Interviewer: The target is a copper(I)-binding protein from Umboniibacter, possibly one domain of it.

Target sequence: MRFRNWVFTAMMLISSTVQAELSVISGEVRLPPPGTSVAAAYLELRNTSSVELVLASISSSAARHTMFHRVENVDGVMKMRHAENIKLPANSTIKFSPGALHIMMMGVSDLDKDSEVDFEILFESGESIKFLLPVVAQ

Starting minibinder: SDELDEFMESFLKKLKKLFGDDFDYIYELLVEYVKSAKSEEEAKEKAKKILKYLYKQFMGDPQ

Predicted complex (target, then binder):
């Protein structure tokens, strides 16, 4: 019974640190047309800590698949690509926007313009944050 | 049916070009939407509509 204690304490401290030092400044899920199961979400994050954070993945219970995406222009051709390991430097802000970094949600159904959608971002450290974004029309 | 199959192949190639490795996540969702059409003309209109939506929503006009 005495050989279990220090591991649990360390895990609690790590989790507390990440949540205290990241702010969701703004964001939204954009309502897709009826019959379309693909939706865009946009986000602005502030890292108020003194260390770089690395975003590993994102999930939502509202979608079958959720991922960070980036638009790339390759020889005049616009392409959408999965964005992995997004770096958010110390004391900096990252803003998602069309034509750049976005959240793609696949397999959504029945999103409501008056509702909120849950998200979880997993960091490379193994810690995560959870937040809600409003669904907006247009 | 053969003409619809050729149209669907072209539509799938455009989606593959746009999504790359992420195509496997979206093809069922978008292809089912287009295949629900009652005619070849409706299928073409649905495919044009979904491509326009994807470009507008993900690549178009930020404020």
């Amino acid at each position: 019974m005495r050989f279990r204690n220090w591991v649990f304490t360390a895990m609690m401290l790590i989790s507390s640190t990440v949540q205290a030092e990241l702010s969701v400044i703004s964001g939204e899920v954009r309502l897709p047309p009826p019959g379309t199961s693909v939706a865009a979400a946009y986000l602005e994050l502030r890292n108020t800590s003194s260390v770089e954070l690395v975003l590993a993945s994102i999930s939502s219970s509202a979608a079958r698949h959720t991922m960070f995406h980036r638009v790339e222009n390759v020889d005049g051709v616009m392409k959408m690509r999965h964005a992995e390991n997004i770096k958010l430097p110390a004391n900096s802000t990252i803003k998602f926007s069309p034509g750049a970094l976005h959240i793609m949600m696949m397999g959504v159904s029945d999103l409501d313009k008056d509702s909120e959608v849950d998200f979880e971002i997993l960091f490379e450290s193994g810690e995560s944050i959870k937040f809600l974004l409003p669904v907006v029309a247009q | 049916s053969d003409e619809l199959d050729e149209f669907m192949e072209s539509f799938l190639k455009k989606l593959k070009k746009l999504f790359g490795d992420d195509f496997d996540y979206i093809y069922e969702l978008l292809v089912e939407y287009v295949k629900s059409a009652k005619s070849e003309e409706e299928a073409k209109e649905k495919a044009k509509k979904i491509l326009k939506y994807l470009y507008k929503q993900f690549m178009g006009d930020p404020q």

Designer: All structures and binding effects here are computational predictions, with no experimental measurements behind them.

Interviewer: My colleague expects the binder's L29S mutant to bind more poorly than the start. Do you agree?

Designer: No, predicted binding is comparable, so the start remains the baseline. Leu29, in helix 2, rests against target Met106 and Gly107. Serine instead hydrogen-bonds to target Ser37 and the Gly107 backbone, apparently an even trade.

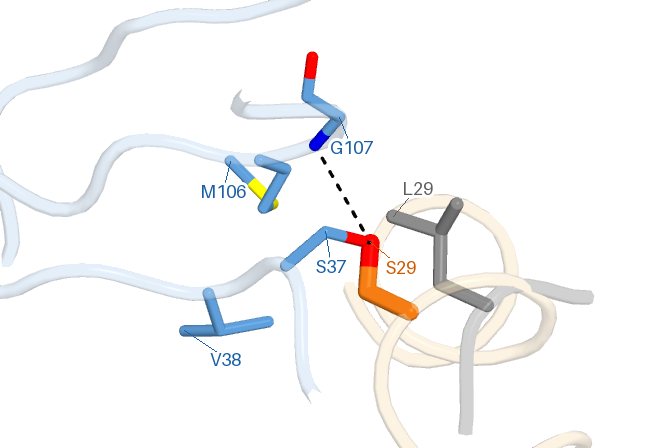
L29S near Ser37, Met106 and Gly107, with the old side chain gray, the new one orange and target residues blue. In every panel, a dashed line is a polar contact in that particular model; the text follows the consensus of the predictions, so the two can differ.

Interviewer: Is L30F expected to bind less well?

Designer: No, comparable binding is expected, and the baseline stays. Either side chain at this helix 2 position touches target Val38, so the ring finds no new partner.

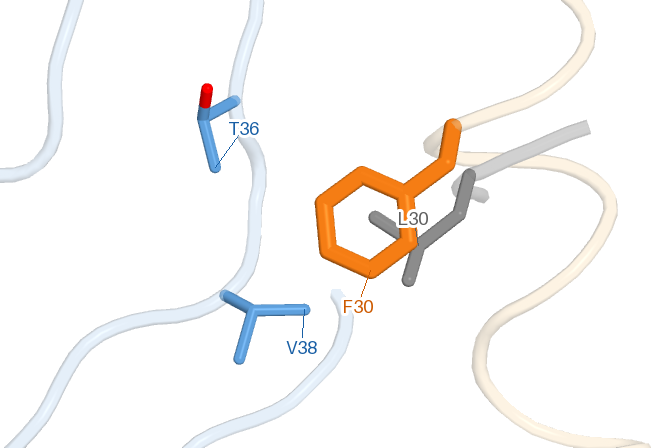
L30F beside target Thr36 and Val38.

Interviewer: How would predicted binding shift with L18V/Y53W/F58E?

Designer: It would likely weaken. Val18, in helix 1, keeps leucine's contacts with target Met80. In helix 3, Trp53 loses tyrosine's hydrogen bond to the target's Val38 backbone. Glu58 gives up phenylalanine's contacts with target Val38, Ala40, Met80, His102 and Met104, moving toward Val71, Asn73 and Met78. Vacating that largely nonpolar patch looks costly, but this mutant cannot apportion blame.

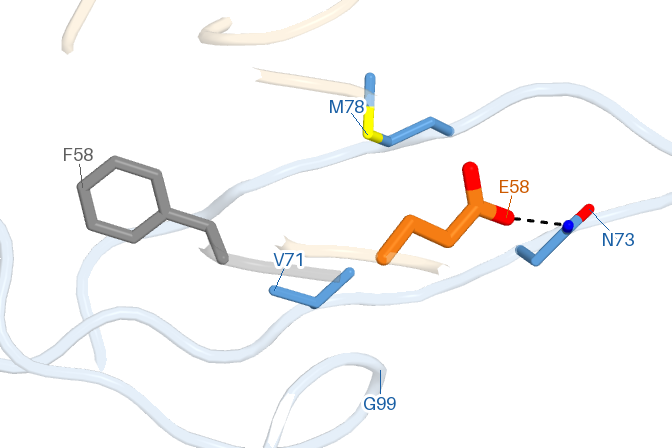
F58E near target Val71, Asn73 and Met78, with the old binder laid onto the new pose.

Interviewer: Does D22N sacrifice predicted binding strength?

Designer: Yes, by prediction. Asp22, in helix 2, hydrogen-bonds to target His69 and the His82 backbone. Asparagine holds His69 but loses His82. As the two side chains are similar in shape, the carboxylate seems to matter.

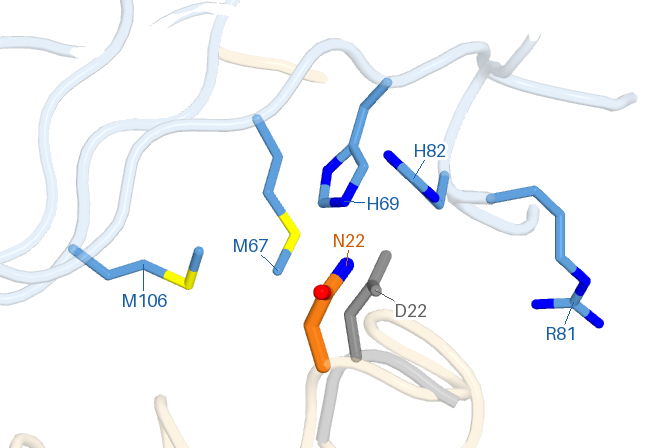
D22N beside target His69 and His82.

Interviewer: Is predicted binding worse or better with D22K?

Designer: Far worse, and the mutant cannot be placed reliably on the target. A long, positive side chain presumably cannot replace a short hydrogen-bond acceptor beside those histidines and target Arg81.

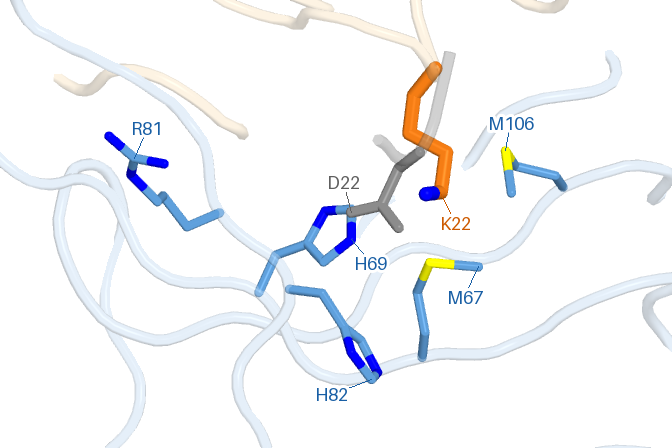
D22K with target His69, Arg81 and His82.

Interviewer: My colleague expects Y53W alone to bind more poorly than the baseline. Is that so?

Designer: The prediction agrees. Tryptophan keeps the contacts with target Pro32 and Pro33 and leans on Val38 and Ala39, but loses Thr36 and the hydrogen bond to Val38's backbone. Binder Phe58 also slips off Val38. Extra ring surface apparently does not compensate.

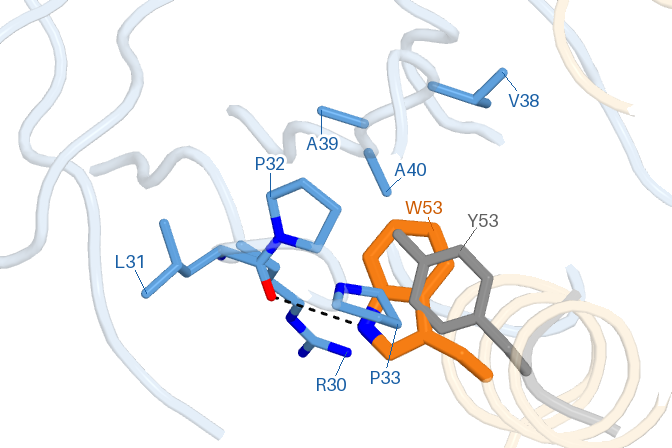
Y53W among target Pro32, Pro33, Val38 and Ala39.

Interviewer: Would D22Q be expected to bind less well?

Designer: Yes, weaker binding is predicted. Glutamine leaves both target histidines and lies against Arg81, while binder Tyr53 changes hydrogen-bond partners. This again suggests that position 22 needs a short, negative side chain.

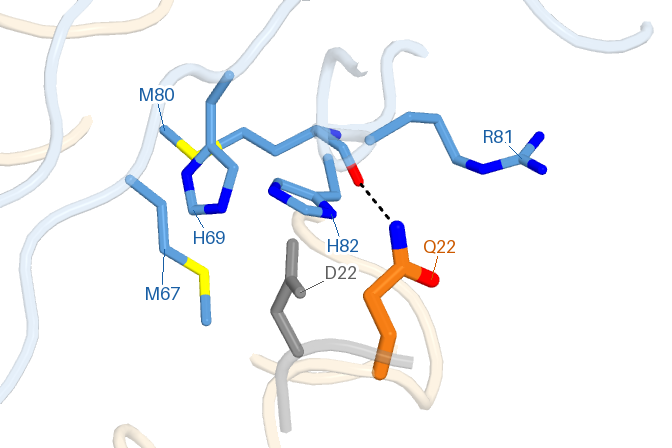
D22Q near target His69, Arg81 and His82.

Interviewer: What would F19H do to modelled binding?

Designer: It would probably weaken it. Phe19, in helix 1, nestles against target His69, Met80 and Met104. Histidine retains only Met80, and binder Asp22 loses His69 too. The smaller, polar ring seems to fill this spot poorly.

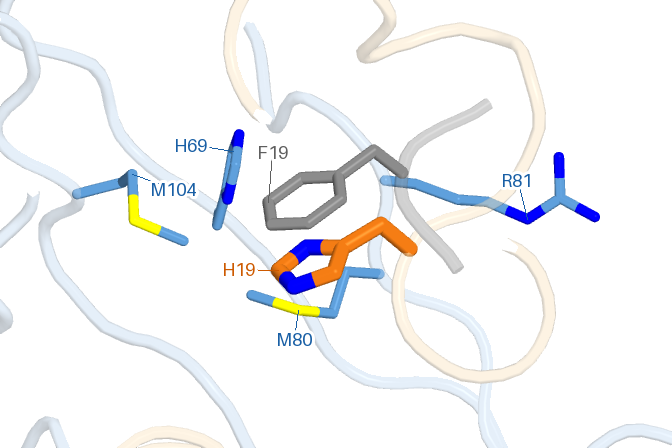
F19H among target His69, Met80 and Met104.

Interviewer: Does Y53F cost any computed binding strength?

Designer: Yes, in the model. The ring still meets the target's prolines, but Thr36 contact goes, and without a hydroxyl it cannot bond to Val38's backbone. Tryptophan loses that bond too, which points to the hydroxyl as an anchor.

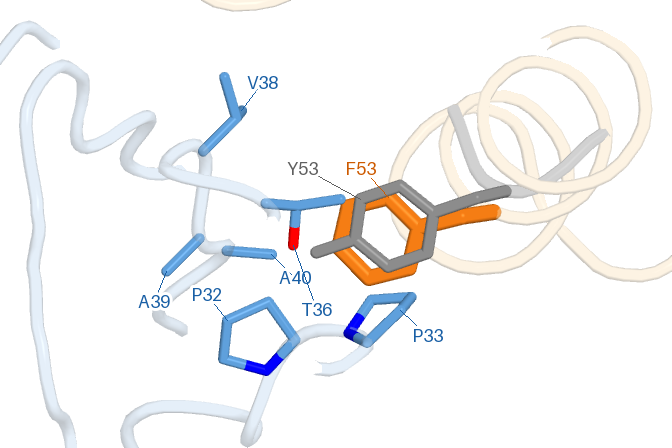
Y53F near target Pro32, Pro33, Thr36 and Val38.

Interviewer: Is L29V predicted to be worse or better?

Designer: Better, and it becomes the baseline. Valine keeps target Met106 and Gly107 and adds Ser37, while binder Glu32 gains a salt bridge to target Arg64. The shorter side chain may let helix 2 settle differently, although binder Gln57 loses its hydrogen bond to target Arg30.

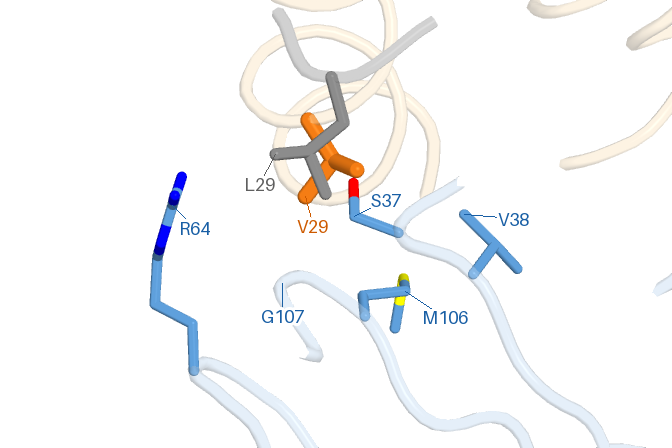
L29V with target Ser37, Arg64, Met106 and Gly107.

Interviewer: My colleague expects Y25F/I26Y/Q63A to bind more poorly than this baseline. Your opinion?

Designer: Far more poorly, by prediction, with no dependable bound arrangement. In helix 2 of the baseline, Tyr25 lies on target His65, Met67 and Met106, and Ile26 on Val38 and Met106. The binder's terminal Gln63 has no consistent partner. Crowding at 26 or the missing hydroxyl at 25 could be responsible, but neither is isolated.

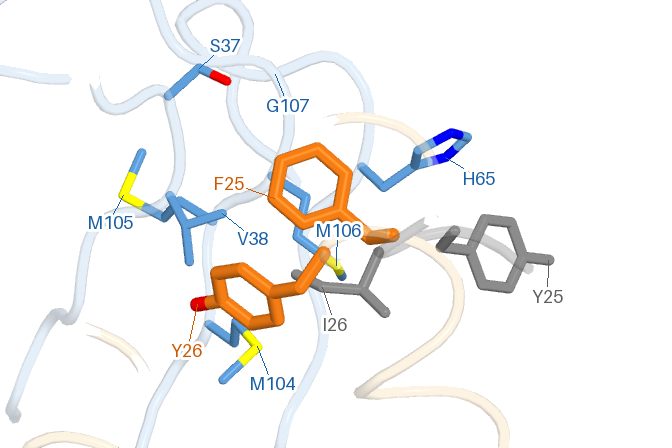
Y25F/I26Y near target Val38, His65 and Met106, with the mutant laid onto the earlier design's pose.

Interviewer: Would you expect L18H to bind less well?

Designer: Yes, much weaker binding is predicted. Leu18 sits against target Met78 and Met80, its backbone bonding to Met80 and Arg81. Histidine keeps the Met80 backbone bond and adds one to Met78's backbone, but loses the packing and the Arg81 bond. Polar contact seems a poor substitute here.

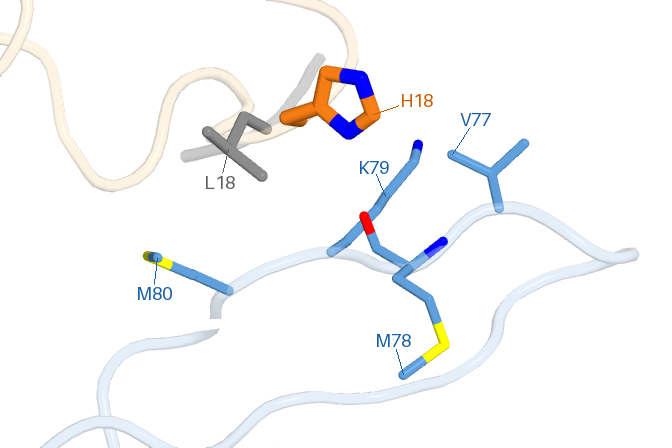
L18H beside target Met78 and Met80.

Interviewer: How would predicted binding change with K17E/Q57E/M59L?

Designer: It would probably strengthen, so all three edits enter the baseline. In helix 1, Lys17 only grazes target Val77, Lys79 and Arg81; glutamate rests on Val77 and removes a positive charge near those basic residues. In helix 3, Glu57 turns glutamine's contact with target Arg30 into a salt bridge and adds a hydrogen bond to Tyr42. Leu59 reaches target Val71 and Met80 as well as methionine's partner, Met78. Any of these could contribute.

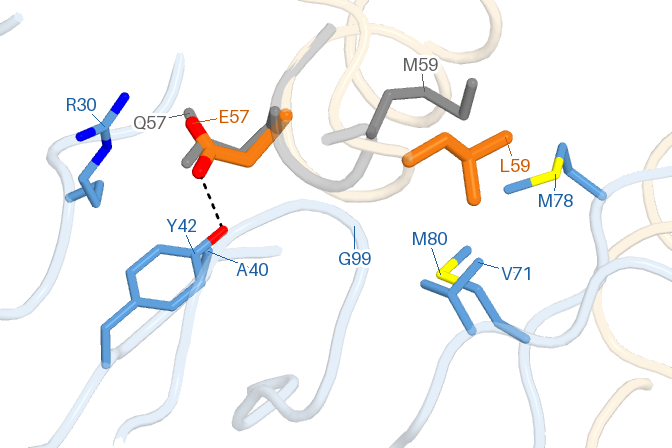
Q57E/M59L with target Arg30, Tyr42, Val71, Met78 and Met80.

Interviewer: Does G60Q give up any strength in the model?

Designer: No, predicted strength is preserved, and the baseline stands. Gly60, in the loop after helix 3, only brushes target Pro98 and Gly99, and glutamine finds no lasting partner.

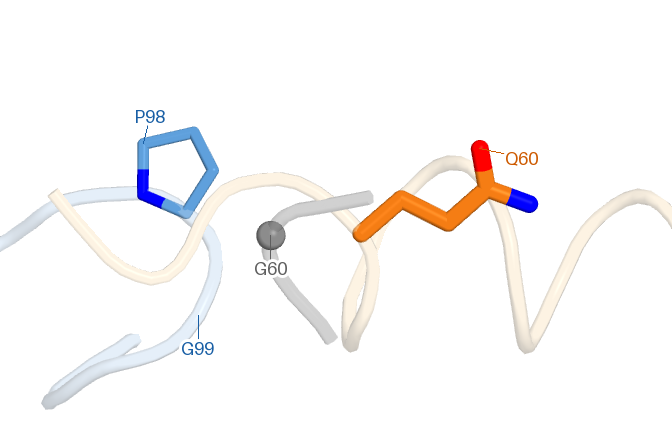
G60Q near target Pro98 and Gly99.

Interviewer: Is modelled binding worse or better with L18Y?

Designer: Far worse. Tyrosine keeps the backbone bond to target Met80 but loses leucine's packing there and the Arg81 bond. Like histidine, it suggests that a polar ring fits badly against this strand.

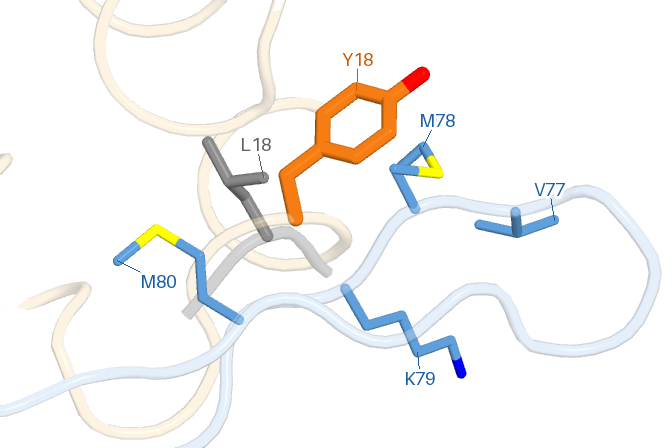
L18Y beside target Met78, Lys79 and Met80.

Interviewer: My colleague believes I50S would weaken predicted binding. Would it?

Designer: No, predicted binding is comparable, and the baseline is unchanged. Ile50, in helix 3, touches target Thr36, and serine lets go. Binder Glu28 meanwhile engages target Arg64 and His65, so the lost contact is either minor or offset.

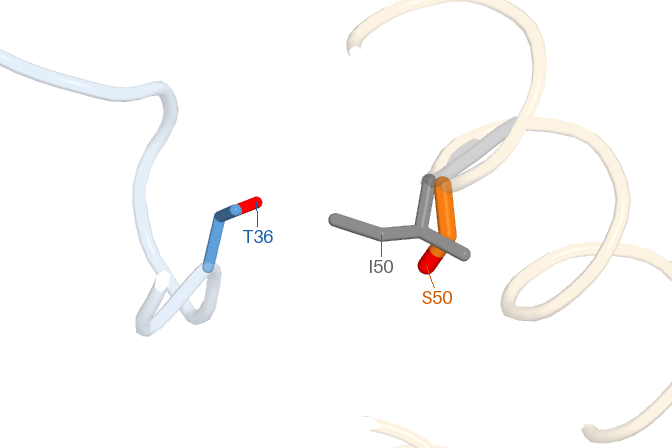
I50S near target Thr36.

Interviewer: Is I50F expected to bind less well than the baseline?

Designer: No, better binding is expected, and Phe50 joins the baseline. The ring contacts target Val38 instead of Thr36, and binder Val29 and Leu54 close in on Val38 too. Binder Glu28 forms a salt bridge with target Arg64, but does so with Ser50 as well, making the nonpolar cluster the likelier explanation.

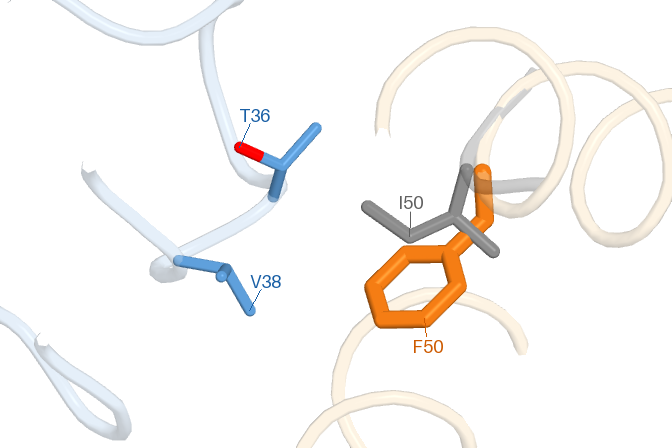
I50F beside target Thr36 and Val38.

Interviewer: How would L18H shift predicted binding on this baseline?

Designer: It would likely weaken greatly again. Histidine bonds to the target's Met78 backbone but loses leucine's packing on Lys79 and Met80 and the Arg81 bond. Binder Phe19 also leaves target His69 and Met104. The gains elsewhere apparently cannot cover for this position.

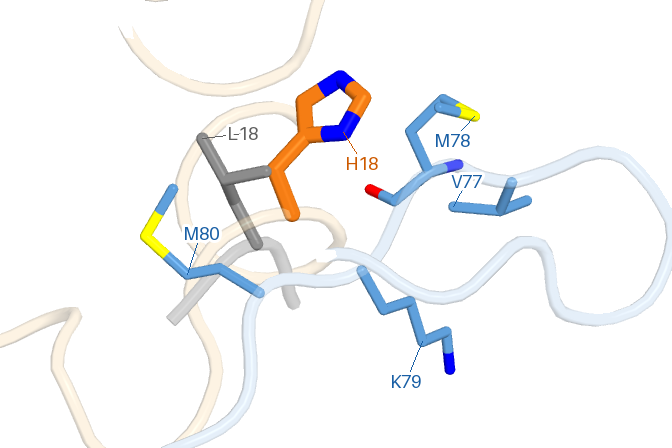
L18H with target Met78, Lys79 and Met80.

Interviewer: Does V29L sacrifice computed strength?

Designer: No, predicted strength is preserved, and Val29 stays. Leucine keeps valine's contacts with target Val38 and Met106 and adds Gly107, while binder Ile26 loses Met106. Valine's earlier advantage may depend on the surrounding residues; the contacts do not settle why.

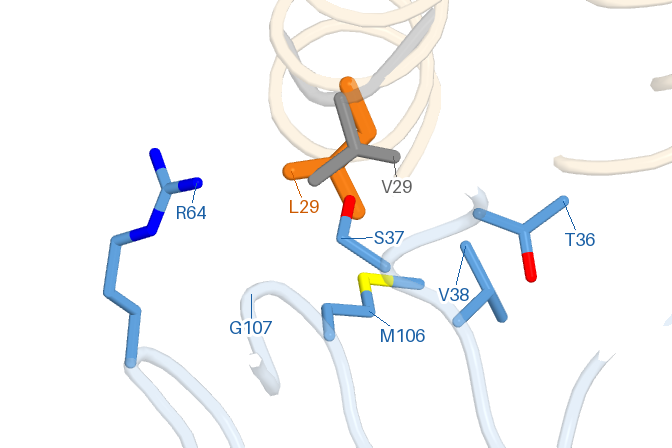
V29L near target Val38, Met106 and Gly107.

Interviewer: Which design is best overall?

Designer: The one carrying K17E/L29V/I50F/Q57E/M59L, predicted to bind far better than the start, with a confidently modelled interface.

Final sequence: SDELDEFMESFLKKLKELFGDDFDYIYEVLVEYVKSAKSEEEAKEKAKKFLKYLYKEFLGDPQ

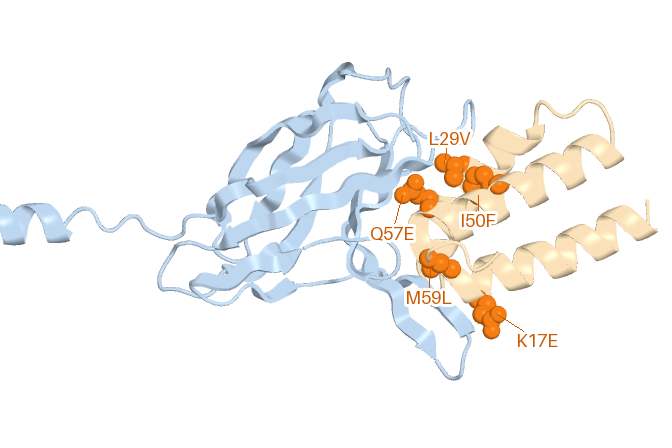
The final complex, with the target pale blue, the binder pale orange and side chains that differ from the start as orange spheres.

Interviewer: What does this target want from a binder?

Designer: The predictions favor nonpolar side chains over its methionine-rich strands: binder Leu18, Phe19, Phe58 and Leu59 around target Met80, and Tyr25 and Ile26 on Met106. They also favor covering target Val38 with binder Phe50, Leu54 and valine or leucine at 29.

For polar anchors, they favor binder Asp22 at target His69 and His82, and binder Tyr53 bonding to Val38's backbone. Binder acids complement the target's arginines, Glu57 at Arg30 and Glu28 and Glu32 at Arg64, though their separate contributions are unresolved. Binder positions 30 and 60 tolerate the edits tried.

They disfavor polar rings at binder position 18, histidine at 19, amides or lysine at 22, and losing the hydroxyl at 53. Edits at 25, 26 and 58 also call for caution, although they fare poorly only in combined mutants and are untested alone.